# An Antibody Fv Against a Microsporidian Replication Factor

The surface this antibody covered was a patchwork of strands, loops and a short helix, with hydrophobic side chains lying among charged and polar ones. It belonged to putative replication factor A protein 3 from Hamiltosporidium magnivora, possibly just one domain of it. All structures here were modeled, so every effect on binding is a prediction, not a measurement.

Target sequence: MFINKDSLKNHINETVQIIGKVSRIEPPLIFLNTPEGDIKVTFVNLHKYTKSYICVTGKVQQDLTIQEIHVDHMGDNFDVEVYERIDK

Starting Fv: VH: QVHLQQSGAELLRPGTSVKMSCKASGYTFPNSDAGWTKQRPGHGLEWIGDIDTYVGRTNYNEKFKGKATLTADKSSSTAYMQFSSLTSEDSAIYYCARGGEDEETGQPKIYWGQGTSVTVSS VL: DIILTQDELSNPVTSGESVSISCRSSKSLLFVDDTNFLNWFLQRPGQSPQLLIYLATYRASGVSDRFSGSGSGTDFTLEISRVKAEDVGVYYCQQTYDDPLTFGGGTKLEIK

In silico complex, binder last:
């Protein structure tokens, strides 16, 4: 279920999860920074976007944007190094 | 169309509890938070907390921890708020609000319920 | 907690005039991309609050272009051009930068 930016093309029309930091907000888009680069997410809710990592659950579109279904705000103790080591 | 219907007005004695509801109808947006706001006459607006209706995670204003309990029933698209140990300071109008998108434009929107009036008297 | 301070309007405004409503924050609301986590709401008499402006400058869906938001960091302004009778009510700013979410004390707009 968790994927990275390079895998997006393999999951078109699928629901996926991806973790990153919000780097830019251009309504209705957010830019989610990941090690492979930014991913565009189309949001439907006004979320509290913090400086912390977020987990986006969403459907991959043909243009490789993600249509938001759910956003979970990761805690201050989120271990990004462990997350990045899992096979995606 | 999307509508948030809140439960009716309450007249309650000090020391009792109340549970109020906020039901979304028309269109369900399962990834929206349900937020609750208190308004007393002359005191403006005060955020109580919100609940992530997708996973059930709650987030409270510290002022209301132990006072308010937020729950949700995803299958009925209903959010609930329970207040305990009521005092006269709890007399207020309580609003629920949920995010979503405008059906016509697709842009972000906040839907508000009509408010629930709570009066605490001895 | 982040304190938001709104000044009172000293007098009712004349229909057709422009008005500015201020909101000052005790802490910067600025995000890394120059976005500010500040919203503006209108509560008309007897009604629920209505979102006007989000992220300091973006108009919510269905909101007249007579409303505009500006400012950054700690100082924010809501401008209302050509004020109409339907604009009467209390205007609240709200920050969503840190928990707890907080509102300003409100600014009442009346028309003479």
């Amino acid at each position: 279920m968790f994927i990275n930016k390079d895998s997006l093309k393999n999951h078109i029309n699928e629901t996926v999860q991806i973790i990153g930091k919000v780097s830019r907000i251009e309504p209705p888009l957010i830019f989610l920074n990941t090690p492979e680069g930014d991913i565009k997410v189309t949001f439907v809710n006004l979320h509290k976007y913090t400086k912390s990592y977020i987990c986006v659950t969403g459907k991959v579109q043909q243009d490789l944007t993600i249509q938001e279904i759910h956003v979970d705000h990761m805690g201050d103790n989120f271990d990004v190094e462990v997350y990045e080591r899992i096979d995606k | 169309q999307v509508h948030l219907q809140q439960s009716g007005a309450e007249l309650l004695r000090p020391g009792t509890s109340v549970k109020m509801s906020c039901k979304a109808s028309g269109y369900t947006f399962p990834n929206s938070d349900a937020g609750w706001t208190k308004q007393r006459p002359g005191h403006g607006l005060e955020w109580i907390g919100d609940i992530d209706t997708y996973v059930g995670r709650t987030n409270y204003n510290e002022k209301f921890k132990g006072k308010a309990t937020l729950t949700a029933d995803k299958s009925s698209s209903t959010a609930y708020m329970q207040f305990s140990s009521l005092t006269s300071e709890d007399s207020a109008i309580y609003y629920c609000a949920r995010g979503g998108e405008d059906e016509e434009t697709g842009q972000p929107k906040i839907y508000w319920g009509q408010g629930t009036s709570v009066t605490v008297s001895s | 907690d982040i304190i938001l301070t709104q000044d009172e309007l000293s007098n009712p405004v004349t229909s057709g005039e422009s008005v500015s409503i201020s909101c000052r924050s005790s802490k910067s609301l600025l995000f890394v991309d120059d976005t500010n986590f500040l919203n503006w709401f209108l509560q008309r008499p007897g009604q629920s609050p209505q979102l006007l402006i989000y992220l300091a400058t973006y108009r919510a869906s269905g909101v007249s272009d007579r409303f505009s938001g500006s400012g950054s960091g700690t100082d924010f302004t809501l401008e209302i051009s050509r004020v109409k009778a339907e604009d009467v009510g209390v205007y609240y700013c709200q920050q969503t930068y840190d928990d707890p979410l907080t509102f300003g004390g409100g600014t009442k707009l009346e028309i003479k």

Numbering runs sequentially along each chain, and antibody residues are labeled heavy or light. At the start, the heavy chain lay over target Ile69 and His70 and formed salt bridges with Lys48 and Asp72, while the light chain covered target Ile25, Pro27 and Lys51. Each variant was built on, and compared with, the best design so far, the incumbent.

## 1. Heavy 54 and 57, light 37

Glutamine in place of heavy Tyr54, tryptophan in place of heavy Arg57 and serine in place of light Phe37 were predicted to weaken binding greatly. In CDR-H2, glutamine gave up the ring's contact with target Ile69 and His70, and tryptophan touched Asp72 without the charge for a salt bridge. In CDR-L1, serine reached neither target Ile25 nor Tyr49. Any of these losses could have contributed.

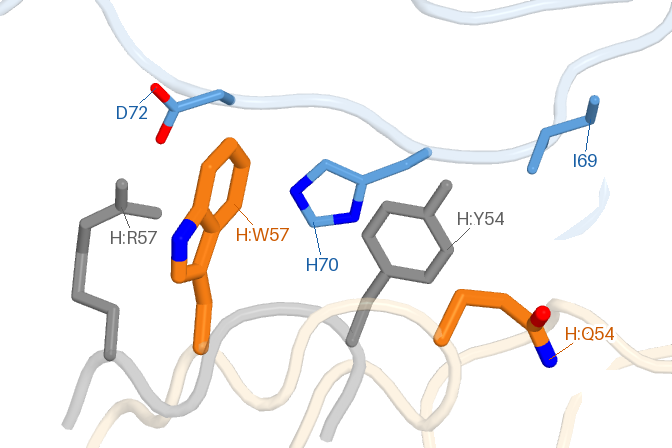
Tryptophan in place of heavy Arg57 and glutamine in place of heavy Tyr54 near target Ile69, His70 and Asp72, with old side chains gray, new ones orange and target residues blue. Throughout, dashed lines are the polar contacts of just the one model drawn; the description keeps to bonds found in a majority of the models.

## 2. Heavy 54 and 99, light 33

With glutamate in place of heavy Tyr54, leucine in place of heavy Gly99 and threonine in place of light Asp33, the variant underperformed in silico. Leucine extended CDR-H3 onto target Val44, Asn45 and Leu46. However, glutamate lost target Ile69 and His70, and threonine lost Arg24 and the hydrogen bond to the Ile25 backbone. The losses apparently outweighed the gain.

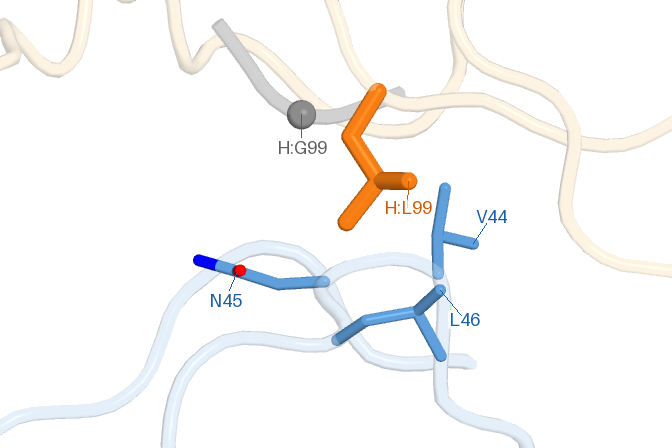
Leucine in place of heavy Gly99, with target Val44, Asn45 and Leu46.

## 3. Heavy 31, light 31 and 32

Histidines in place of heavy Asn31, light Phe31 and light Val32 were expected to hurt. Heavy position 31, in CDR-H1, kept target Ile69 but lost its backbone hydrogen bond to Asn45. In CDR-L1, His31 left target Val22 and Ile25 to bond with the Thr50 backbone, and position 32 stayed peripheral. A polar ring may suit that hydrophobic patch less well than phenylalanine.

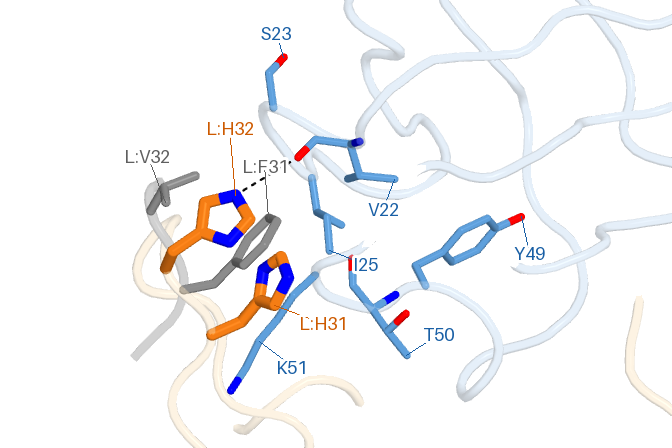
Histidines in place of light Phe31 and Val32, with target Val22, Ile25 and Thr50.

## 4. Heavy 29, 52 and 101

Tyrosine in place of heavy Phe29, glutamate in place of heavy Asp52 and arginine in place of heavy Glu101 were predicted to strengthen binding. Tyr29 made a new CDR-H1 contact with target Val44. Glu52, one carbon longer than aspartate, kept the hydrogen bond to target His70 and reached a salt bridge with Lys48, though it approached the like-charged Asp72.

In CDR-H3, where glutamate had only grazed the target, Arg101 rested on Thr42 and bonded to the Phe43 backbone. Heavy Asp33 also paired with target Lys48. The credit could not be divided, and all three edits entered the new incumbent.

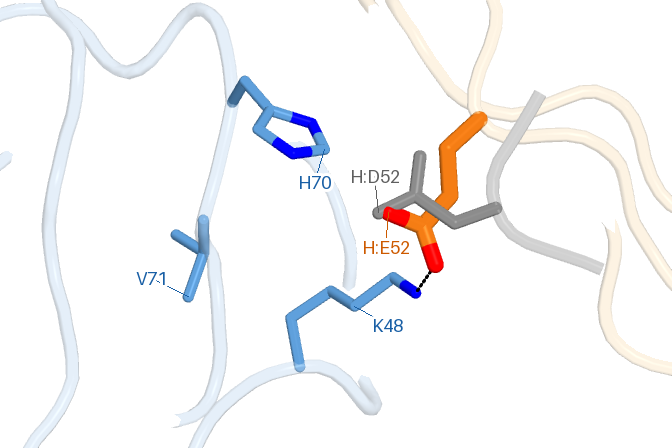
Glutamate in place of heavy Asp52, with target Lys48, His70 and Val71.

## 5. Heavy 99 and 109

A variant with asparagine in place of heavy Gly99 and methionine in place of heavy Lys109, both in CDR-H3, was predicted to bind more tightly. Glycine had only brushed target Val44, whereas asparagine lay against Val44 and Asn45 and hydrogen-bonded to the latter. Position 109 made no lasting target contact either way. The amide was thus the more visible explanation, although it was not tested alone. Both edits were carried forward.

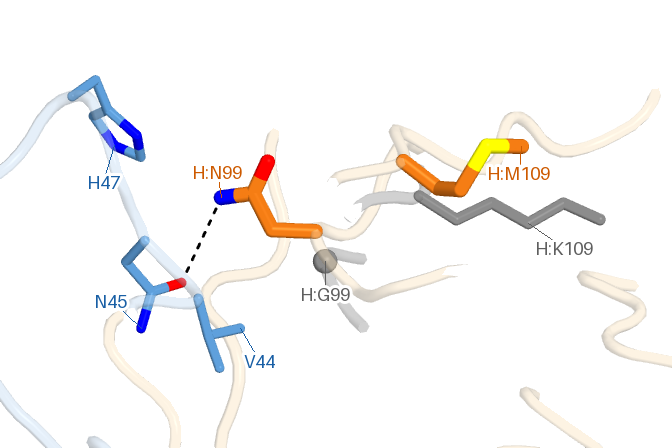
Asparagine in place of heavy Gly99 and methionine in place of heavy Lys109, with target Val44, Asn45 and His47.

## 6. Heavy 54, light 54

Phenylalanine in place of heavy Tyr54 and serine in place of light Tyr54 were predicted to be harmless, with no clear gain, so the incumbent stayed. The heavy ring kept target Ile69 while releasing Thr57 and His70. The light serine, a framework residue, lost target Pro27. Neither tyrosine seemed essential, though new contacts from heavy Asn31 may have compensated.

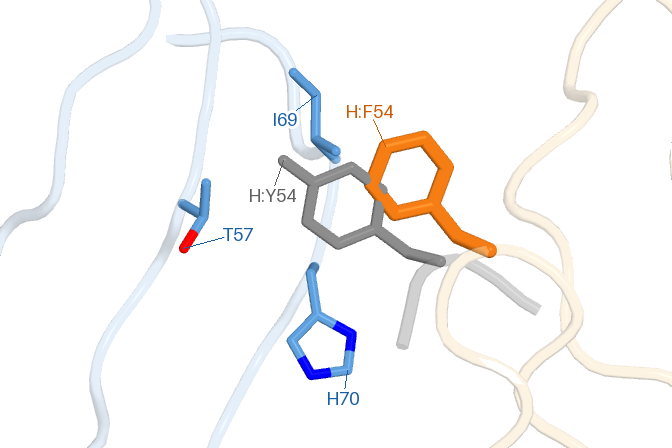
Phenylalanine in place of heavy Tyr54, with target Thr57, Ile69 and His70.

## 7. Heavy 33, light 31 and 33

Weaker binding was predicted for asparagine in place of heavy Asp33, aspartate in place of light Phe31 and asparagine in place of light Asp33. Neutral at position 33, CDR-H1 kept target Asn45 but lost His47 and the Lys48 salt bridge. Light Asp31 only skimmed the surface that phenylalanine had covered, from target Val22 and Ile25 to Thr50 and Lys51. Light Asn33 moved from target Arg24 to Val22 and Ile25.

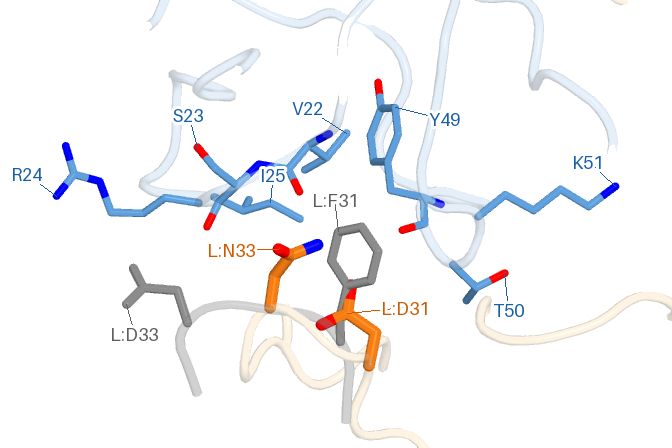
Aspartate in place of light Phe31 and asparagine in place of light Asp33, with target Val22, Arg24 and Ile25.

## 8. Light 31 and 33

On their own, aspartate in place of light Phe31 and asparagine in place of light Asp33 also underperformed in silico. Asp31 held no steady contact, and Asn33 sat loosely beside target Arg24. The heavy edit was therefore not needed for a decline. Losing the ring was a plausible cause, but so was removing an acid next to arginine.

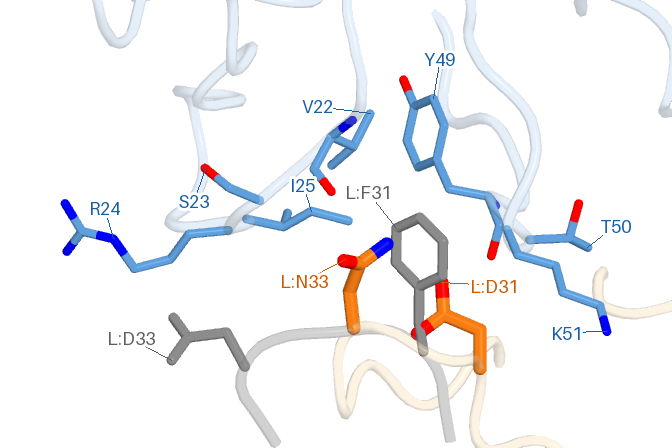
Aspartate in place of light Phe31 and asparagine in place of light Asp33, with target Arg24, Ile25, Thr50 and Lys51.

## 9. Heavy 100, light 54

Proline in place of heavy Gly100 and methionine in place of light Tyr54 were predicted to be harmful. Methionine exchanged target Pro27 for Leu46, yet variant 6 had tolerated losing Pro27 there. Proline hardly met the target but may have constrained CDR-H3. Elsewhere, heavy Asp33 and Glu52 lost contacts around target His47 and Lys48.

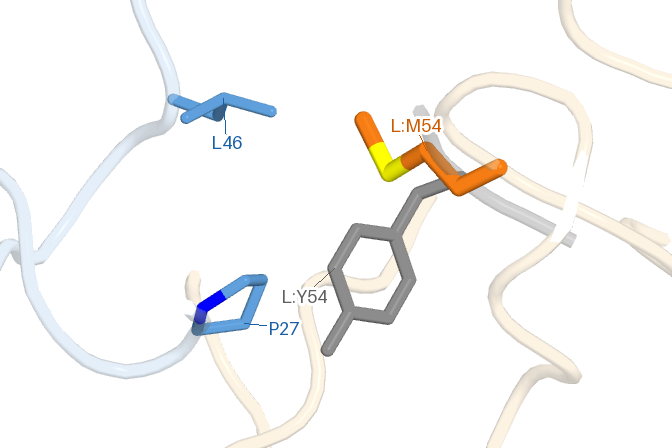
Methionine in place of light Tyr54, with target Pro27 and Leu46.

## 10. Light 30 and 96

Serines in place of light Leu30 and Thr96 left predicted binding about the same, and were not kept. Position 30 remained marginal to target Lys51, while position 96, in CDR-L3, loosened its contact with His47. Neither original side chain appeared to contribute much.

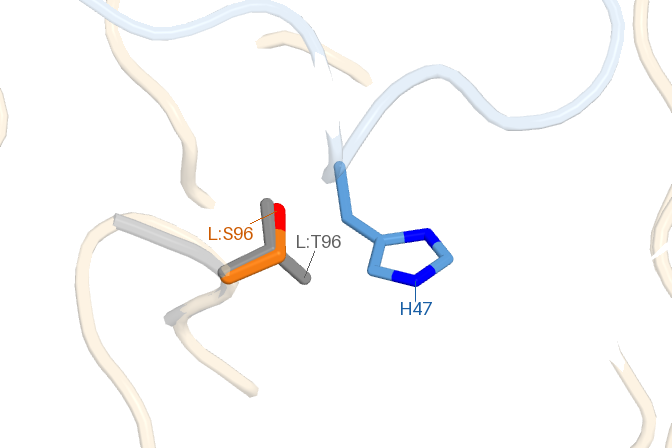
Serine in place of light Thr96, with target His47.

## 11. Light 55 and 101

The variant carrying glycine in place of light Leu55 and valine in place of light Leu101 was predicted to bind more weakly. Glycine removed a hydrophobic CDR-L2 contact with target Leu46, and valine withdrew a faint CDR-L3 contact with His47. Uncovering Leu46 seemed the likelier cost.

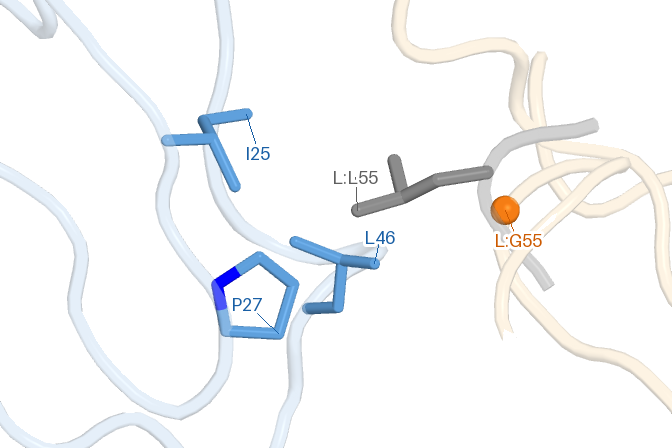
Glycine in place of light Leu55, with target Ile25, Pro27 and Leu46.

## 12. Heavy 106, light 31 and 33

Lysine in place of heavy Gly106, with aspartate in place of light Phe31 and asparagine in place of light Asp33, was expected to hurt. Like glycine, the CDR-H3 lysine merely grazed target Pro28. The light pair again surrendered its hold on target Val22, Arg24 and Ile25, and the lysine offered no rescue.

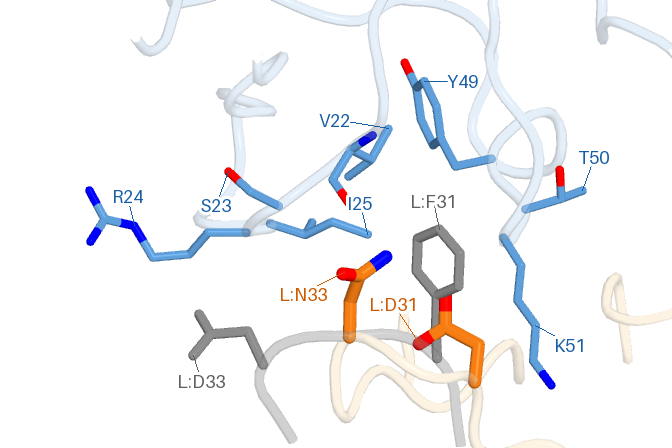
Aspartate in place of light Phe31 and asparagine in place of light Asp33, with target Val22, Ile25 and Tyr49.

## 13. Heavy 101, light 35 and 54

Phenylalanine in place of heavy Arg101, asparagine in place of light Thr35 and phenylalanine in place of light Tyr54 performed on par in silico, leaving the incumbent unchanged. Phe101 traded a hydrogen bond for broader contact across target Pro28, Thr42, Phe43 and Val44, suggesting that this site did not require positive charge. The light edits preserved contact with target Ile25 and Pro27, respectively.

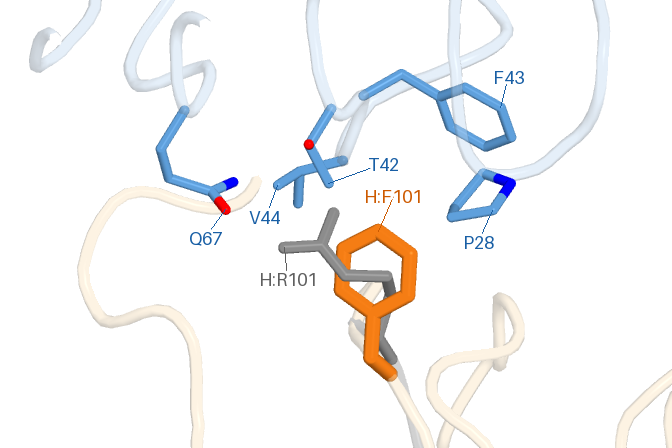
Phenylalanine in place of heavy Arg101, with target Pro28, Thr42, Phe43 and Val44.

## 14. Heavy 50 and 52, light 58

Binding was predicted to weaken with leucine in place of heavy Asp50, arginine in place of heavy Glu52 and phenylalanine in place of light Tyr58. Both CDR-H2 salt bridges to target Lys48 vanished, although arginine bonded to His47 and still touched His70. Light Phe58 retained target Pro27, so the missing acids were the more probable cause.

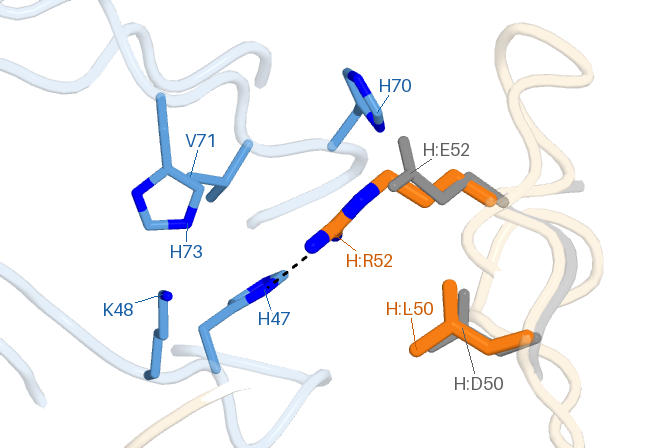
Leucine in place of heavy Asp50 and arginine in place of heavy Glu52, with target His47, Lys48 and His70.

## 15. Heavy 100, light 58

With serine in place of heavy Gly100 and glutamate in place of light Tyr58, the variant underperformed badly in silico. The antibody shifted on the target, and neither new residue held a contact. A carboxylate is a poor substitute for the CDR-L2 ring against target Pro27, but serine might also have disturbed CDR-H3.

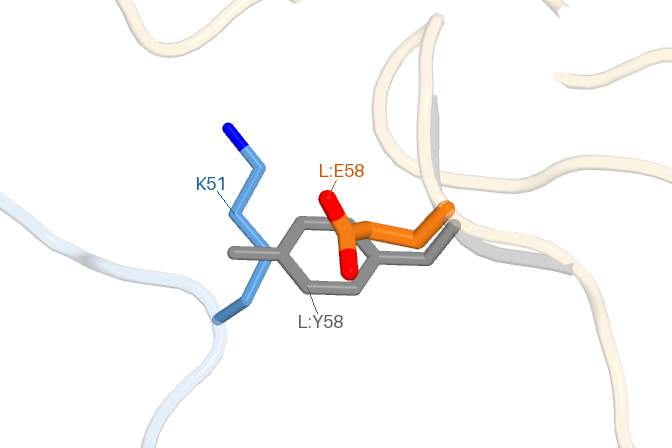
Glutamate in place of light Tyr58, with target Lys51 and the old binder laid onto the new pose.

## 16. Heavy 100, light 31

Proline in place of heavy Gly100 and arginine in place of light Phe31 were predicted to be very harmful. Arginine bonded to the backbone of target Lys48 and Tyr49 but abandoned Val22 and Ile25, while proline stayed at the fringe of Val44. The decline exceeded that of variant 9, which shared the proline, hinting that arginine added to the cost.

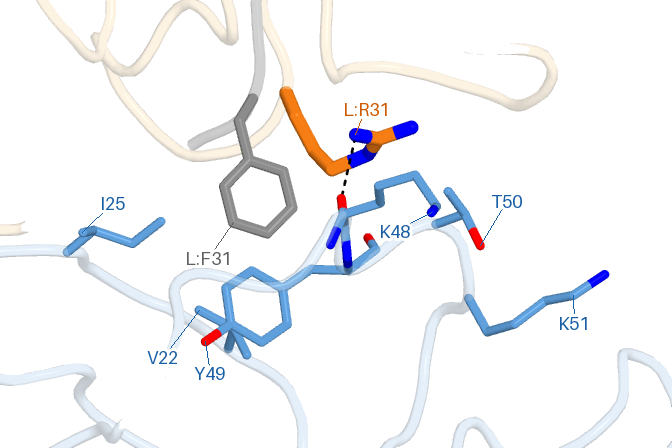
Arginine in place of light Phe31, with target Val22, Ile25, Lys48 and Tyr49.

## What this target wants

The best design overall was variant 5, which far outperformed the start in silico and had a confidently modeled interface. It carried heavy Tyr29, Glu52, Asn99, Arg101 and Met109, with the light chain unchanged.

Final Fv: VH: QVHLQQSGAELLRPGTSVKMSCKASGYTYPNSDAGWTKQRPGHGLEWIGDIETYVGRTNYNEKFKGKATLTADKSSSTAYMQFSSLTSEDSAIYYCARNGRDEETGQPMIYWGQGTSVTVSS VL: DIILTQDELSNPVTSGESVSISCRSSKSLLFVDDTNFLNWFLQRPGQSPQLLIYLATYRASGVSDRFSGSGSGTDFTLEISRVKAEDVGVYYCQQTYDDPLTFGGGTKLEIK

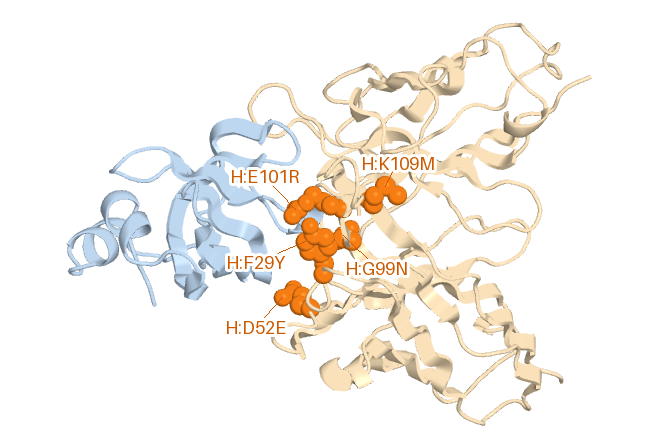
The final complex, with the target pale blue, the binder pale orange and side chains that differ from the start as orange spheres.

Most edits came in groups, so these preferences remain inferences. The predictions favor acids at heavy 33, 50 and 52 around target Lys48, with heavy Arg57 facing Asp72. Along target Thr42 to Asn45, they favor heavy Tyr29, an amide at heavy 99, and arginine or phenylalanine at heavy 101.

They also favor hydrophobic cover: rings at heavy 54 on target Ile69, light 31 on Val22 and Ile25, and light 58 on Pro27, with light Phe37 and Leu55 against Leu46. Light 30, 35, 54 and 96 appear more forgiving.

The changes to avoid, on these predictions, are stripping the acids from around target Lys48, swapping those contact rings for polar or charged side chains, and replacing light Asp33 or heavy Gly100.